Tuning a minibinder against a Chloroflexota MPN domain protein

The starting design was a 79-residue helical minibinder that rested its second helix against an MPN domain-containing protein from Chloroflexota.

Target sequence, possibly one domain of the full protein: MVQIKQEFVDDMVAHAKADLPNECCGILAGPSGQVGKVYRMSNVEASPFRFSMDPVELGRVDAEAGDNGWDLQVIYHSHTGSEAYPSDTDVRIAGGTAALWPDVRYVLVSLMDMDNPVVRIFQIADGAVIEEPLEVV

Starting binder: SFDIYFAQLNELFDDALRLLKATPDKDRRQRLRKVYFEMQRLDLTMRQNLDRPGDPGFVREIERLLRMFARNLKAIDNE

Computed backbone of the complex, before any changes:
């Protein structure tokens, strides 16, 4: 379970809105089960339907987190026109990510209703999607 | 063309992933991930420059980086 301060949830939603019409993506890093910092990342696909992170940025964030004694706790991205649930493509991407960060959680931000953004958090392992309660603090 | 360099890089990706799966130590995993991401940067750079295989300076840099990646993975594995 990962506890996320309201300010970080708001930042993810703000980032998702700022990147429209493209999907946004980013990283939440912190101590185990917590978040200390949001990293807004570049979506190198520049696409409303897909995202991919810049490997230079991702490596830099990973190194910075490690220097603080932290790990990556959440990988997040947005859906511009669909619900806050991982697509089949999202599940396949998470399969590749699992070798690097096996314990990372996935947050989806849906802007399908711009006035009522939806934020949901998942474990994705071995092709299985398991939703967790979003613990906002 | 960059085909031989993509093949060498793919072998290094396979090695890095194999080491990550076999390595429980967080510090060694983080250093393996660092090499993995540097390899991804080279992969991206080559894909963005497919029209430059005749540039000997660029090719020499690719070859240098591939050797460095191999040495770094081996060094981390041997710790």
């Amino acid at each position: 379970m990962v506890q996320i301060k309201q300010e970080f949830v708001d930042d993810m939603v703000a980032h998702a809105k700022a990147d429209l019409p493209n999907e946004c993506c980013g990283i939440l890093a912190g101590p185990s089960g917590q978040v200390g910092k949001v990293y807004r990342m570049s979506n190198v696909e520049a696409s409303p339907f897909r995202f991919s992170m810049d490997p230079v940025e991702l490596g830099r964030v990973d190194a910075e987190a490690g220097d603080n004694g932290w790990d990556l706790q959440v990988i997040y991205h947005s859906h511009t026109g669909s619900e806050a649930y991982p697509s089949d493509t999202d599940v396949r991407i998470a399969g590749g990510t699992a070798a690097l960060w096996p314990d990372v959680r996935y947050v989806l931000v849906s802007l399908m209703d711009m006035d009522n953004p939806v934020v949901r958090i998942f474990q994705i392992a071995d092709g299985a999607v398991i939703e967790e309660p979003l613990e906002v603090v | 063309s960059f085909d031989i360099y993509f093949a060498q890089l793919n072998e290094l990706f396979d090695d890095a992933l194999r080491l990550l799966k076999a390595t429980p130590d967080k510090d060694r995993r983080q250093r393996l991930r660092k090499v993995y991401f540097e390899m991804q940067r080279l992969d991206l750079t080559m894909r963005q420059n497919l029209d430059r295989p005749g540039d000997p300076g660029f090719v020499r840099e690719i070859e240098r980086l591939l050797r460095m990646f191999a040495r770094n993975l081996k060094a981390i594995d041997n710790e």

None of these binders was made or assayed, so every structure and every effect on binding is a prediction.

At the center of the interface, binder F37 lay against a mostly nonpolar patch formed by target L58, G59, L100 and W101. One helical turn away, binder R33 leaned on target L100 and W101, formed a salt bridge with target D62 and hydrogen-bonded to the backbone of target L100. Binder R29 added hydrogen bonds to the target backbone at A99 and L100. Binder Y36, Q40 and R41 touched target L100, P55 and V56, respectively.

Each mutant was built from the best design so far, called the parent sequence, and compared with it. All substitutions were in the binder.

1. R33H and F37N changed both central residues, the arginine paired with target D62 and the phenylalanine on the nonpolar patch. The mutant was predicted to be strongly deleterious, and it had no reliable placement on the target. Losing a salt bridge and a large hydrophobic contact together probably left too little to anchor the helix.

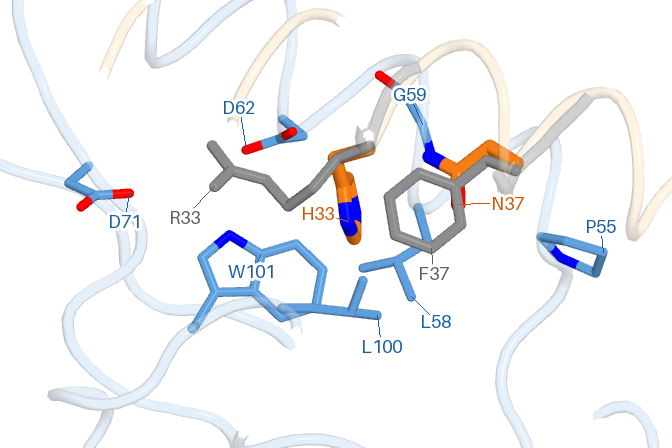
R33H and F37N laid onto the parent's pose near target L58, D62, L100 and W101, with old side chains in gray, new ones in orange and target residues in blue. Only one of the repeated predictions is pictured each time, with dashes for its possible hydrogen bonds; a bond that most other predictions lack is treated as absent in the text.

2. Q30K replaced a glutamine that grazed target D62 and A63, while R33W put an indole in place of the salt-bridging arginine. The pair was predicted to be deleterious. The binder shifted to a different pose, with its K30 against target G59 and its W33 against target L58, L100 and W101. The new packing may not have made up for the lost charge pairing, though either substitution could have contributed.

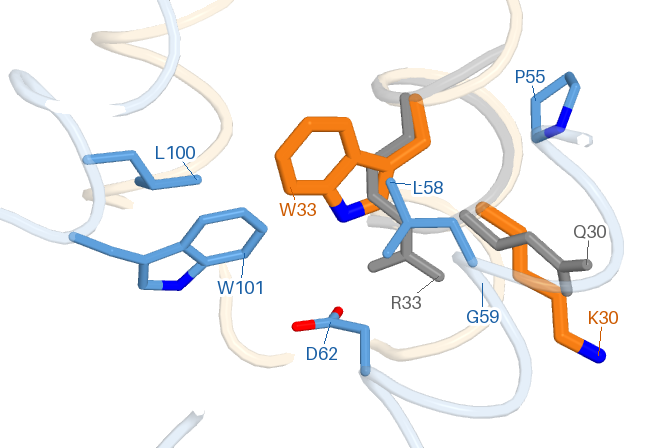
R33W and Q30K near target L58, G59, D62, L100 and W101, with the old binder laid onto the new pose.

3. Q30H altered the same glutamine beside target D62 and A63, and F37N swapped the ring on the nonpolar patch for a small amide. The predicted effect was strongly deleterious. No convincing bound pose emerged even with binder R33 retained. The lost ring was the likelier cause, given how little the glutamine touched, but the two changes were not separated.

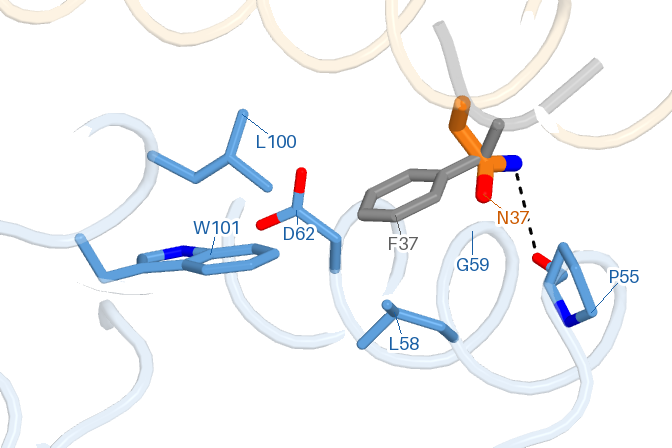
F37N among target L58, G59, L100 and W101.

4. L20V shortened a first-helix leucine that only brushed target A99 and L100. It was predicted to be neutral and was not kept. The valine packed against target L100, as did binder L17, while binder R29 traded its hydrogen bonds to the target backbone for a salt bridge with target D103. These gains and losses may have roughly canceled.

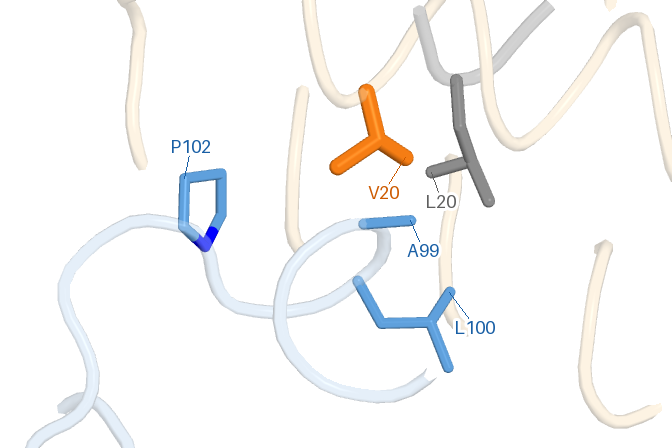
L20V beside target A99, L100 and P102.

5. F37E, on its own, put a carboxylate where the ring had met target L58, G59, L100 and W101. This was predicted to be strongly deleterious, leaving the binder without a well-defined pose. A charged group is costly to strip of water and bury against nonpolar side chains, and nearby target D62 may also have repelled it.

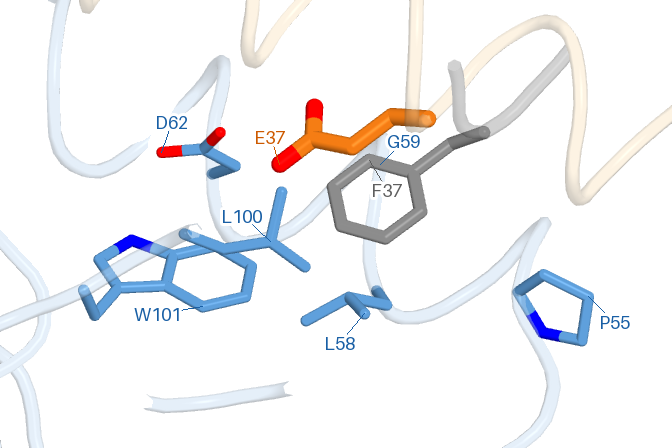
F37E with target L58, G59, D62, L100 and W101.

6. R41H exchanged the long arginine resting on target V56 for a compact ring. The substitution was predicted to be beneficial, and it entered the parent sequence. Histidine kept the contact with target V56, and binder K21 now reached target A99. A less flexible, mostly uncharged side chain plausibly suited the nonpolar valine better.

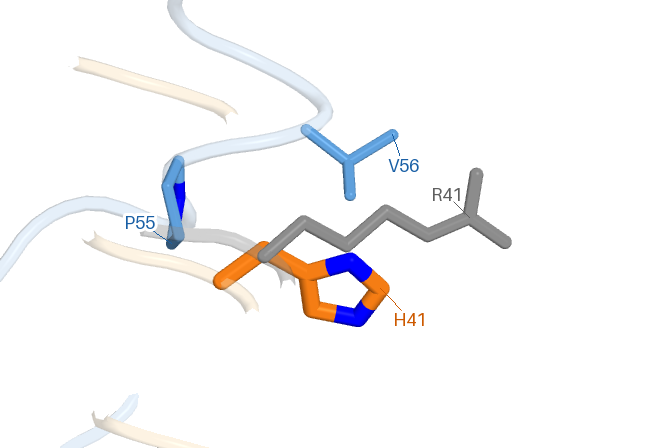
R41H next to target P55 and V56.

7. R29V removed the arginine that hydrogen-bonded to the backbone of target A99 and L100, and Y36L replaced the tyrosine lying on target L100. Together they were predicted to be strongly deleterious. The valine made no consistent contact, although the leucine still met target L100. Binder L9 and F13 picked up target F49, and the latter also met target F51, but packing was lost between binder K21 and target A99 and between binder R33 and target D62. The missing hydrogen bonds, the missing ring or both could have been responsible.

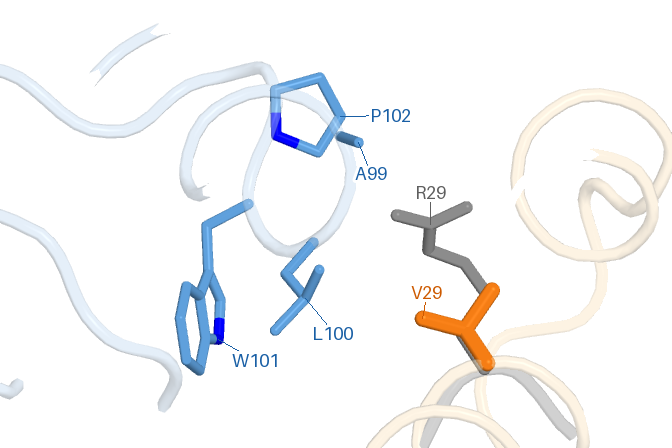
R29V alongside target A99, L100, W101 and P102.

8. F37W enlarged the central ring, which in this parent touched target L58, G59, D62 and W101, and Q40L made the residue on target P55 nonpolar. The mutant was predicted to be deleterious. Leucine stayed on target P55, while tryptophan covered the patch and hydrogen-bonded to target D62. Binder R33, however, lost its hydrogen bond to the target backbone. The bulky indole may have crowded the site, though its effect was not isolated.

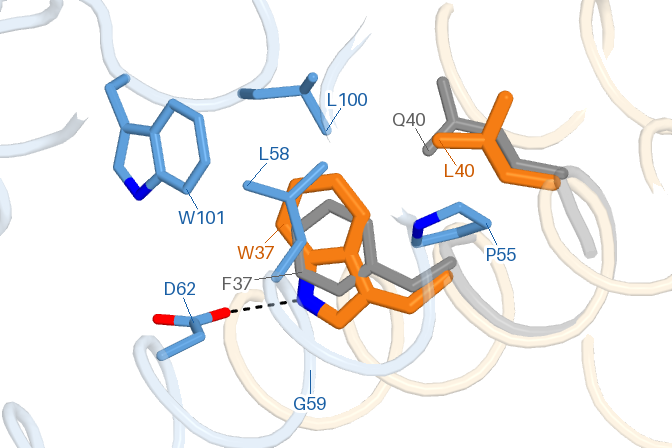
F37W and Q40L facing target P55, L58, D62, L100 and W101.

9. Q30N shortened the glutamine that skimmed target D62, A63 and G66, and F37V put a small branched side chain in place of the ring on the central patch. This combination was predicted to be strongly deleterious, and the binder could not be placed with confidence. Valine is hydrophobic, but it may have been too short to fill the space. A contribution from the asparagine could not be excluded.

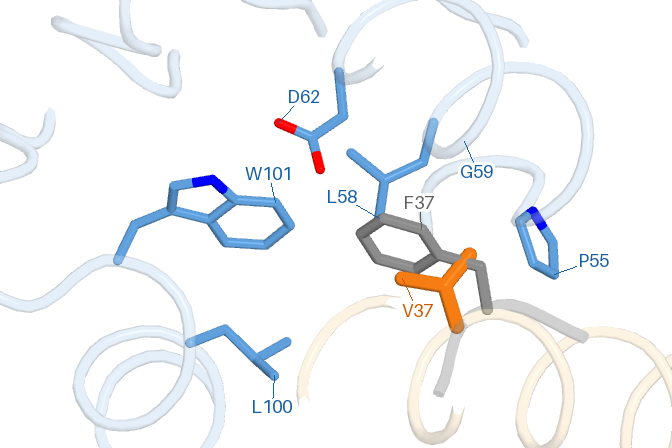
F37V near target L58, G59, D62 and W101.

10. R33Y alone replaced the arginine that paired with target D62 and lay across target L100 and W101. The prediction was strongly deleterious. Tyrosine touched all three residues, added target L58 and hydrogen-bonded to target D62, yet the binder sat differently. As with tryptophan earlier, an uncharged ring seemed a poor stand-in for a flexible, positive side chain beside the aspartate.

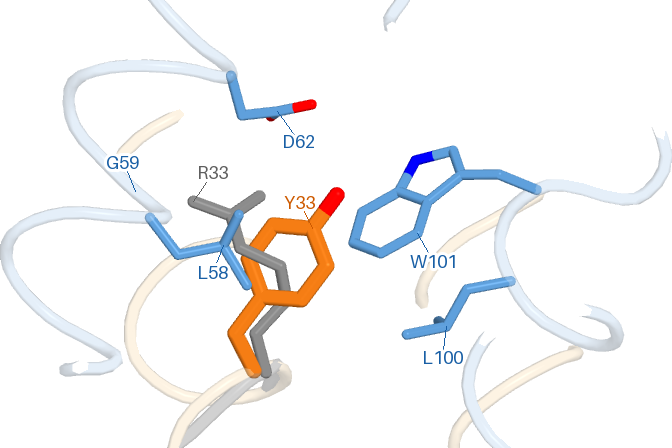
R33Y with target L58, D62, L100 and W101, the old binder laid onto the new pose.

11. Y36F took the hydroxyl off the ring on target L100, and Q40M replaced the amide on target P55 with a nonpolar chain of similar length. The pair was predicted to be beneficial, and both were carried forward. Each residue kept its partner, and binder L44 gained a contact with target P55. Methionine probably matched the proline's hydrocarbon ring better than glutamine had. Binder R33 lost its hydrogen bond to the backbone of target L100, which suggested that this bond was dispensable.

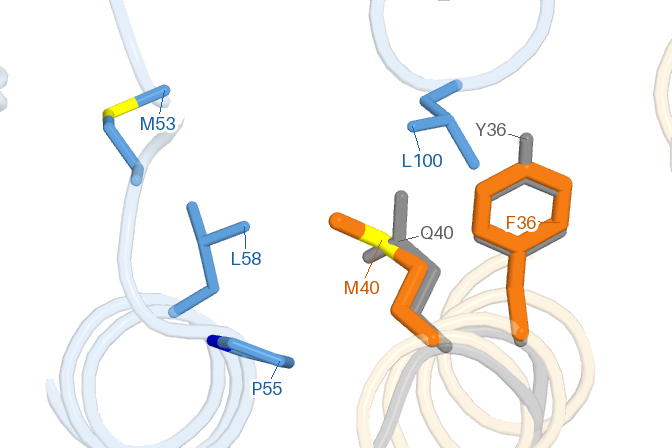
Q40M and Y36F beside target M53, P55, L58 and L100.

12. F36Y restored the hydroxyl to the ring on target L100 while leaving binder M40 in place. The reversal was predicted to be neutral, so the parent sequence kept phenylalanine. Tyrosine made the same contact with target L100. Since either ring served about equally well, Q40M was the likely source of the previous gain.

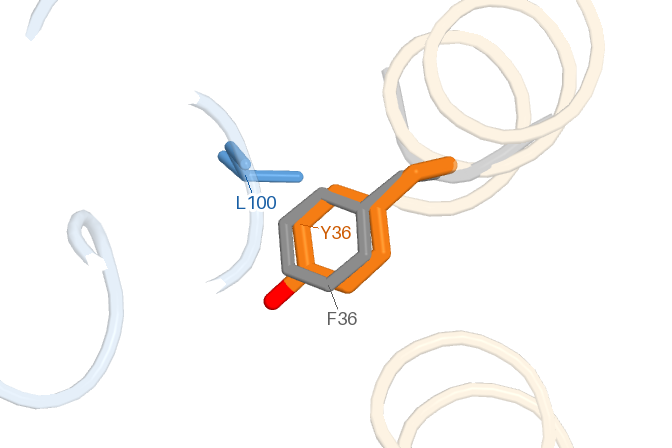
F36Y against target L100.

13. F36I replaced the ring on target L100 with a branched aliphatic chain, and F37W enlarged the ring on target L58, G59, D62 and W101. The result was predicted to be strongly deleterious. Isoleucine still touched target L100, and tryptophan kept the old contacts while adding target L100 and a hydrogen bond to target D62. The contacts did not explain the drop, although it echoed the earlier mutants with leucine at binder position 36 or tryptophan at 37.

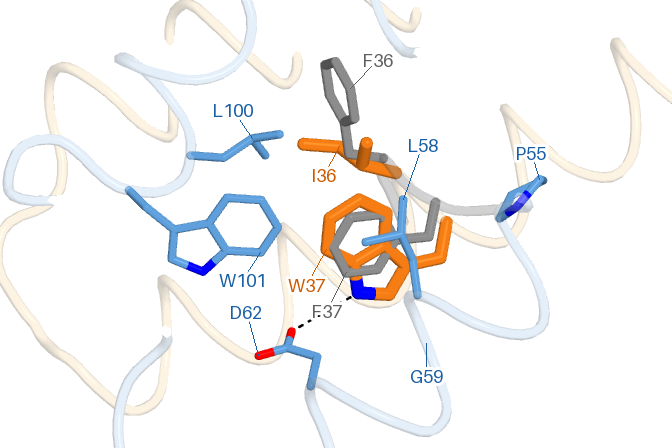
F37W and F36I among target L58, G59, D62, L100 and W101.

14. K26V removed a lysine that formed a salt bridge with target D71, and M40A cut the methionine on target P55 back to a methyl group. This mutant was predicted to be deleterious. The valine found no lasting partner, while the alanine touched target F49 and P55. Binder F36 reached target F51, and binder R33 regained its backbone hydrogen bond to target L100. Thinner coverage of the proline or the lost salt bridge may have outweighed those additions.

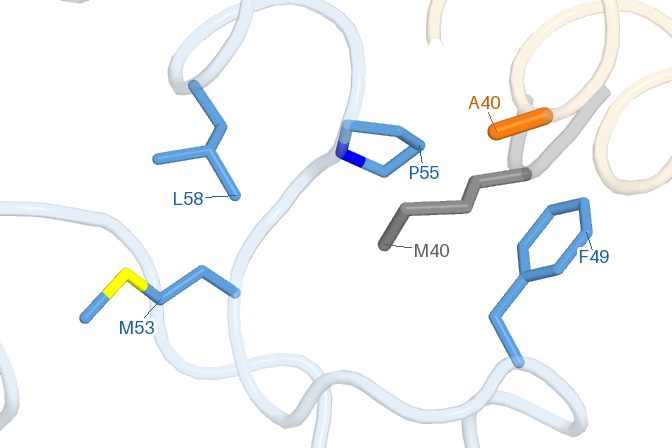
M40A near target F49, M53, P55 and L58.

15. K21V shortened the first-helix lysine that lay against target A99. Its effect was predicted to be neutral, and the parent sequence stayed as it was. Valine only just reached target A99, so this peripheral contact probably contributed little.

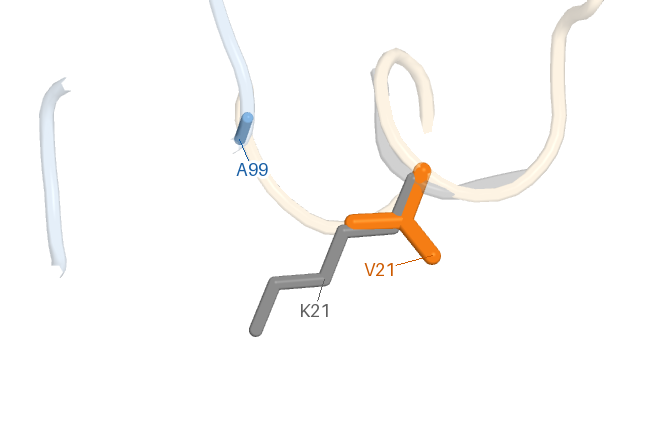
K21V beside target A99.

16. L17T changed a first-helix leucine in faint contact with target G96 and A99, and F37I replaced the ring on target L58, G59, D62 and W101 with a branched chain. The pair was predicted to be beneficial, and both joined the parent sequence. Isoleucine packed against target P55, L58, G59 and W101, while threonine merely grazed target A99. Binder K21 lost its packing on target A99, and binder K26 its salt bridge with target D71. Isoleucine, one carbon larger than valine and much smaller than tryptophan, may have fitted the patch well. It was never tried without L17T, however, and valine had been tried in an earlier parent.

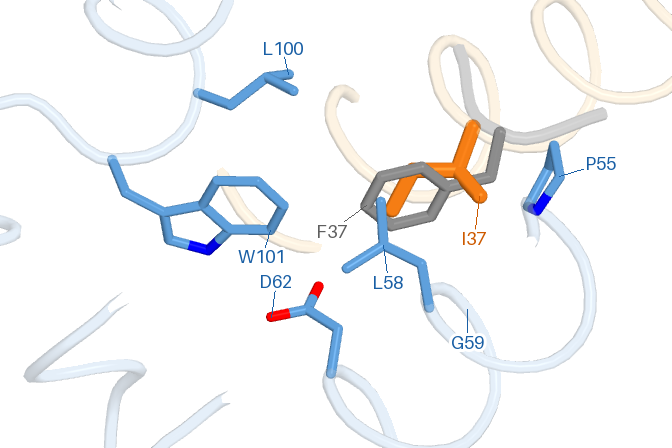
F37I with target P55, L58, G59 and W101.

17. L44Y put a phenol ring in place of the binder leucine that touched target V44 and P55. The substitution was predicted to be deleterious. Tyrosine kept target V44 but lost the proline, while binder F13 and R47 gained contacts with target R50 and P48, respectively. The longer, rigid side chain probably could not tuck against the proline as leucine had.

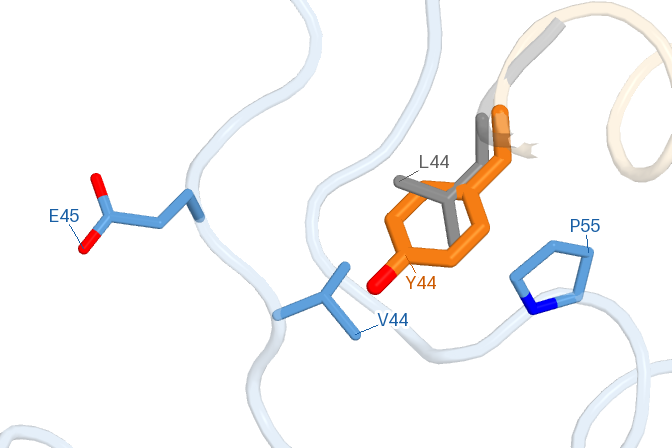
Binder L44Y near target V44, E45 and P55.

18. L20V shortened a leucine that by now packed against target A99 and L100, and M40V shortened the methionine spanning target P55 and L58. The two were predicted to be strongly deleterious. The valines kept only target L100 and P55, respectively. Binder R29 lost its hydrogen bonds to the target backbone, and binder R33 stopped packing against target D62 and formed a salt bridge with target D71. Binder Q30 gained a hydrogen bond to target D62, and binder K21 returned to target A99. The earlier neutral result for L20V pointed toward lost reach at position 40, but the leucine may have mattered more in this parent.

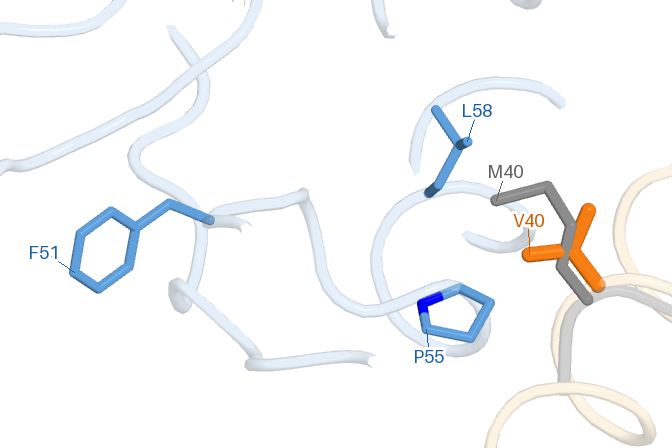
M40V next to target F51, P55 and L58.

The best design overall was mutant 16, which carried L17T, Y36F, F37I, Q40M and R41H. It was predicted to be far better than the starting design, and its interface was modelled with confidence.

Final binder: SFDIYFAQLNELFDDATRLLKATPDKDRRQRLRKVFIEMMHLDLTMRQNLDRPGDPGFVREIERLLRMFARNLKAIDNE

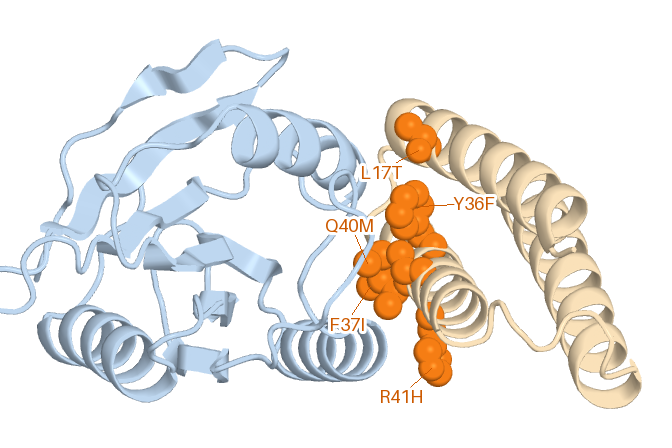
The whole final complex, with the target in pale blue, the binder in pale orange and the side chains that differ from the start as orange spheres.

Against this target, the predictions favored a helix that laid well-sized nonpolar side chains across target P55, L58, G59, L100 and W101. Binder position 37 did best with isoleucine, in the company of T17, and also accepted phenylalanine. Position 40 favored the reach of methionine, position 36 took either phenylalanine or tyrosine, and position 44 preferred leucine to tyrosine. At binder position 41, histidine was favored over arginine against target V56. The best design also kept binder R33 paired with target D62, binder R29 hydrogen-bonded to the backbone of target A99 and L100, and binder L20 packed against those same two residues.

The predictions argued against a negative charge at binder position 37 and against trading binder R33 for a ring. With less certainty, because the substitutions came in pairs, they also disfavored asparagine, valine or tryptophan at binder position 37, aliphatic residues at 36, valine at 29 and short side chains at 40. Extra contacts around the rim often appeared in poorer mutants, so the predictions favored a close nonpolar fit and an intact central salt bridge over a wider footprint.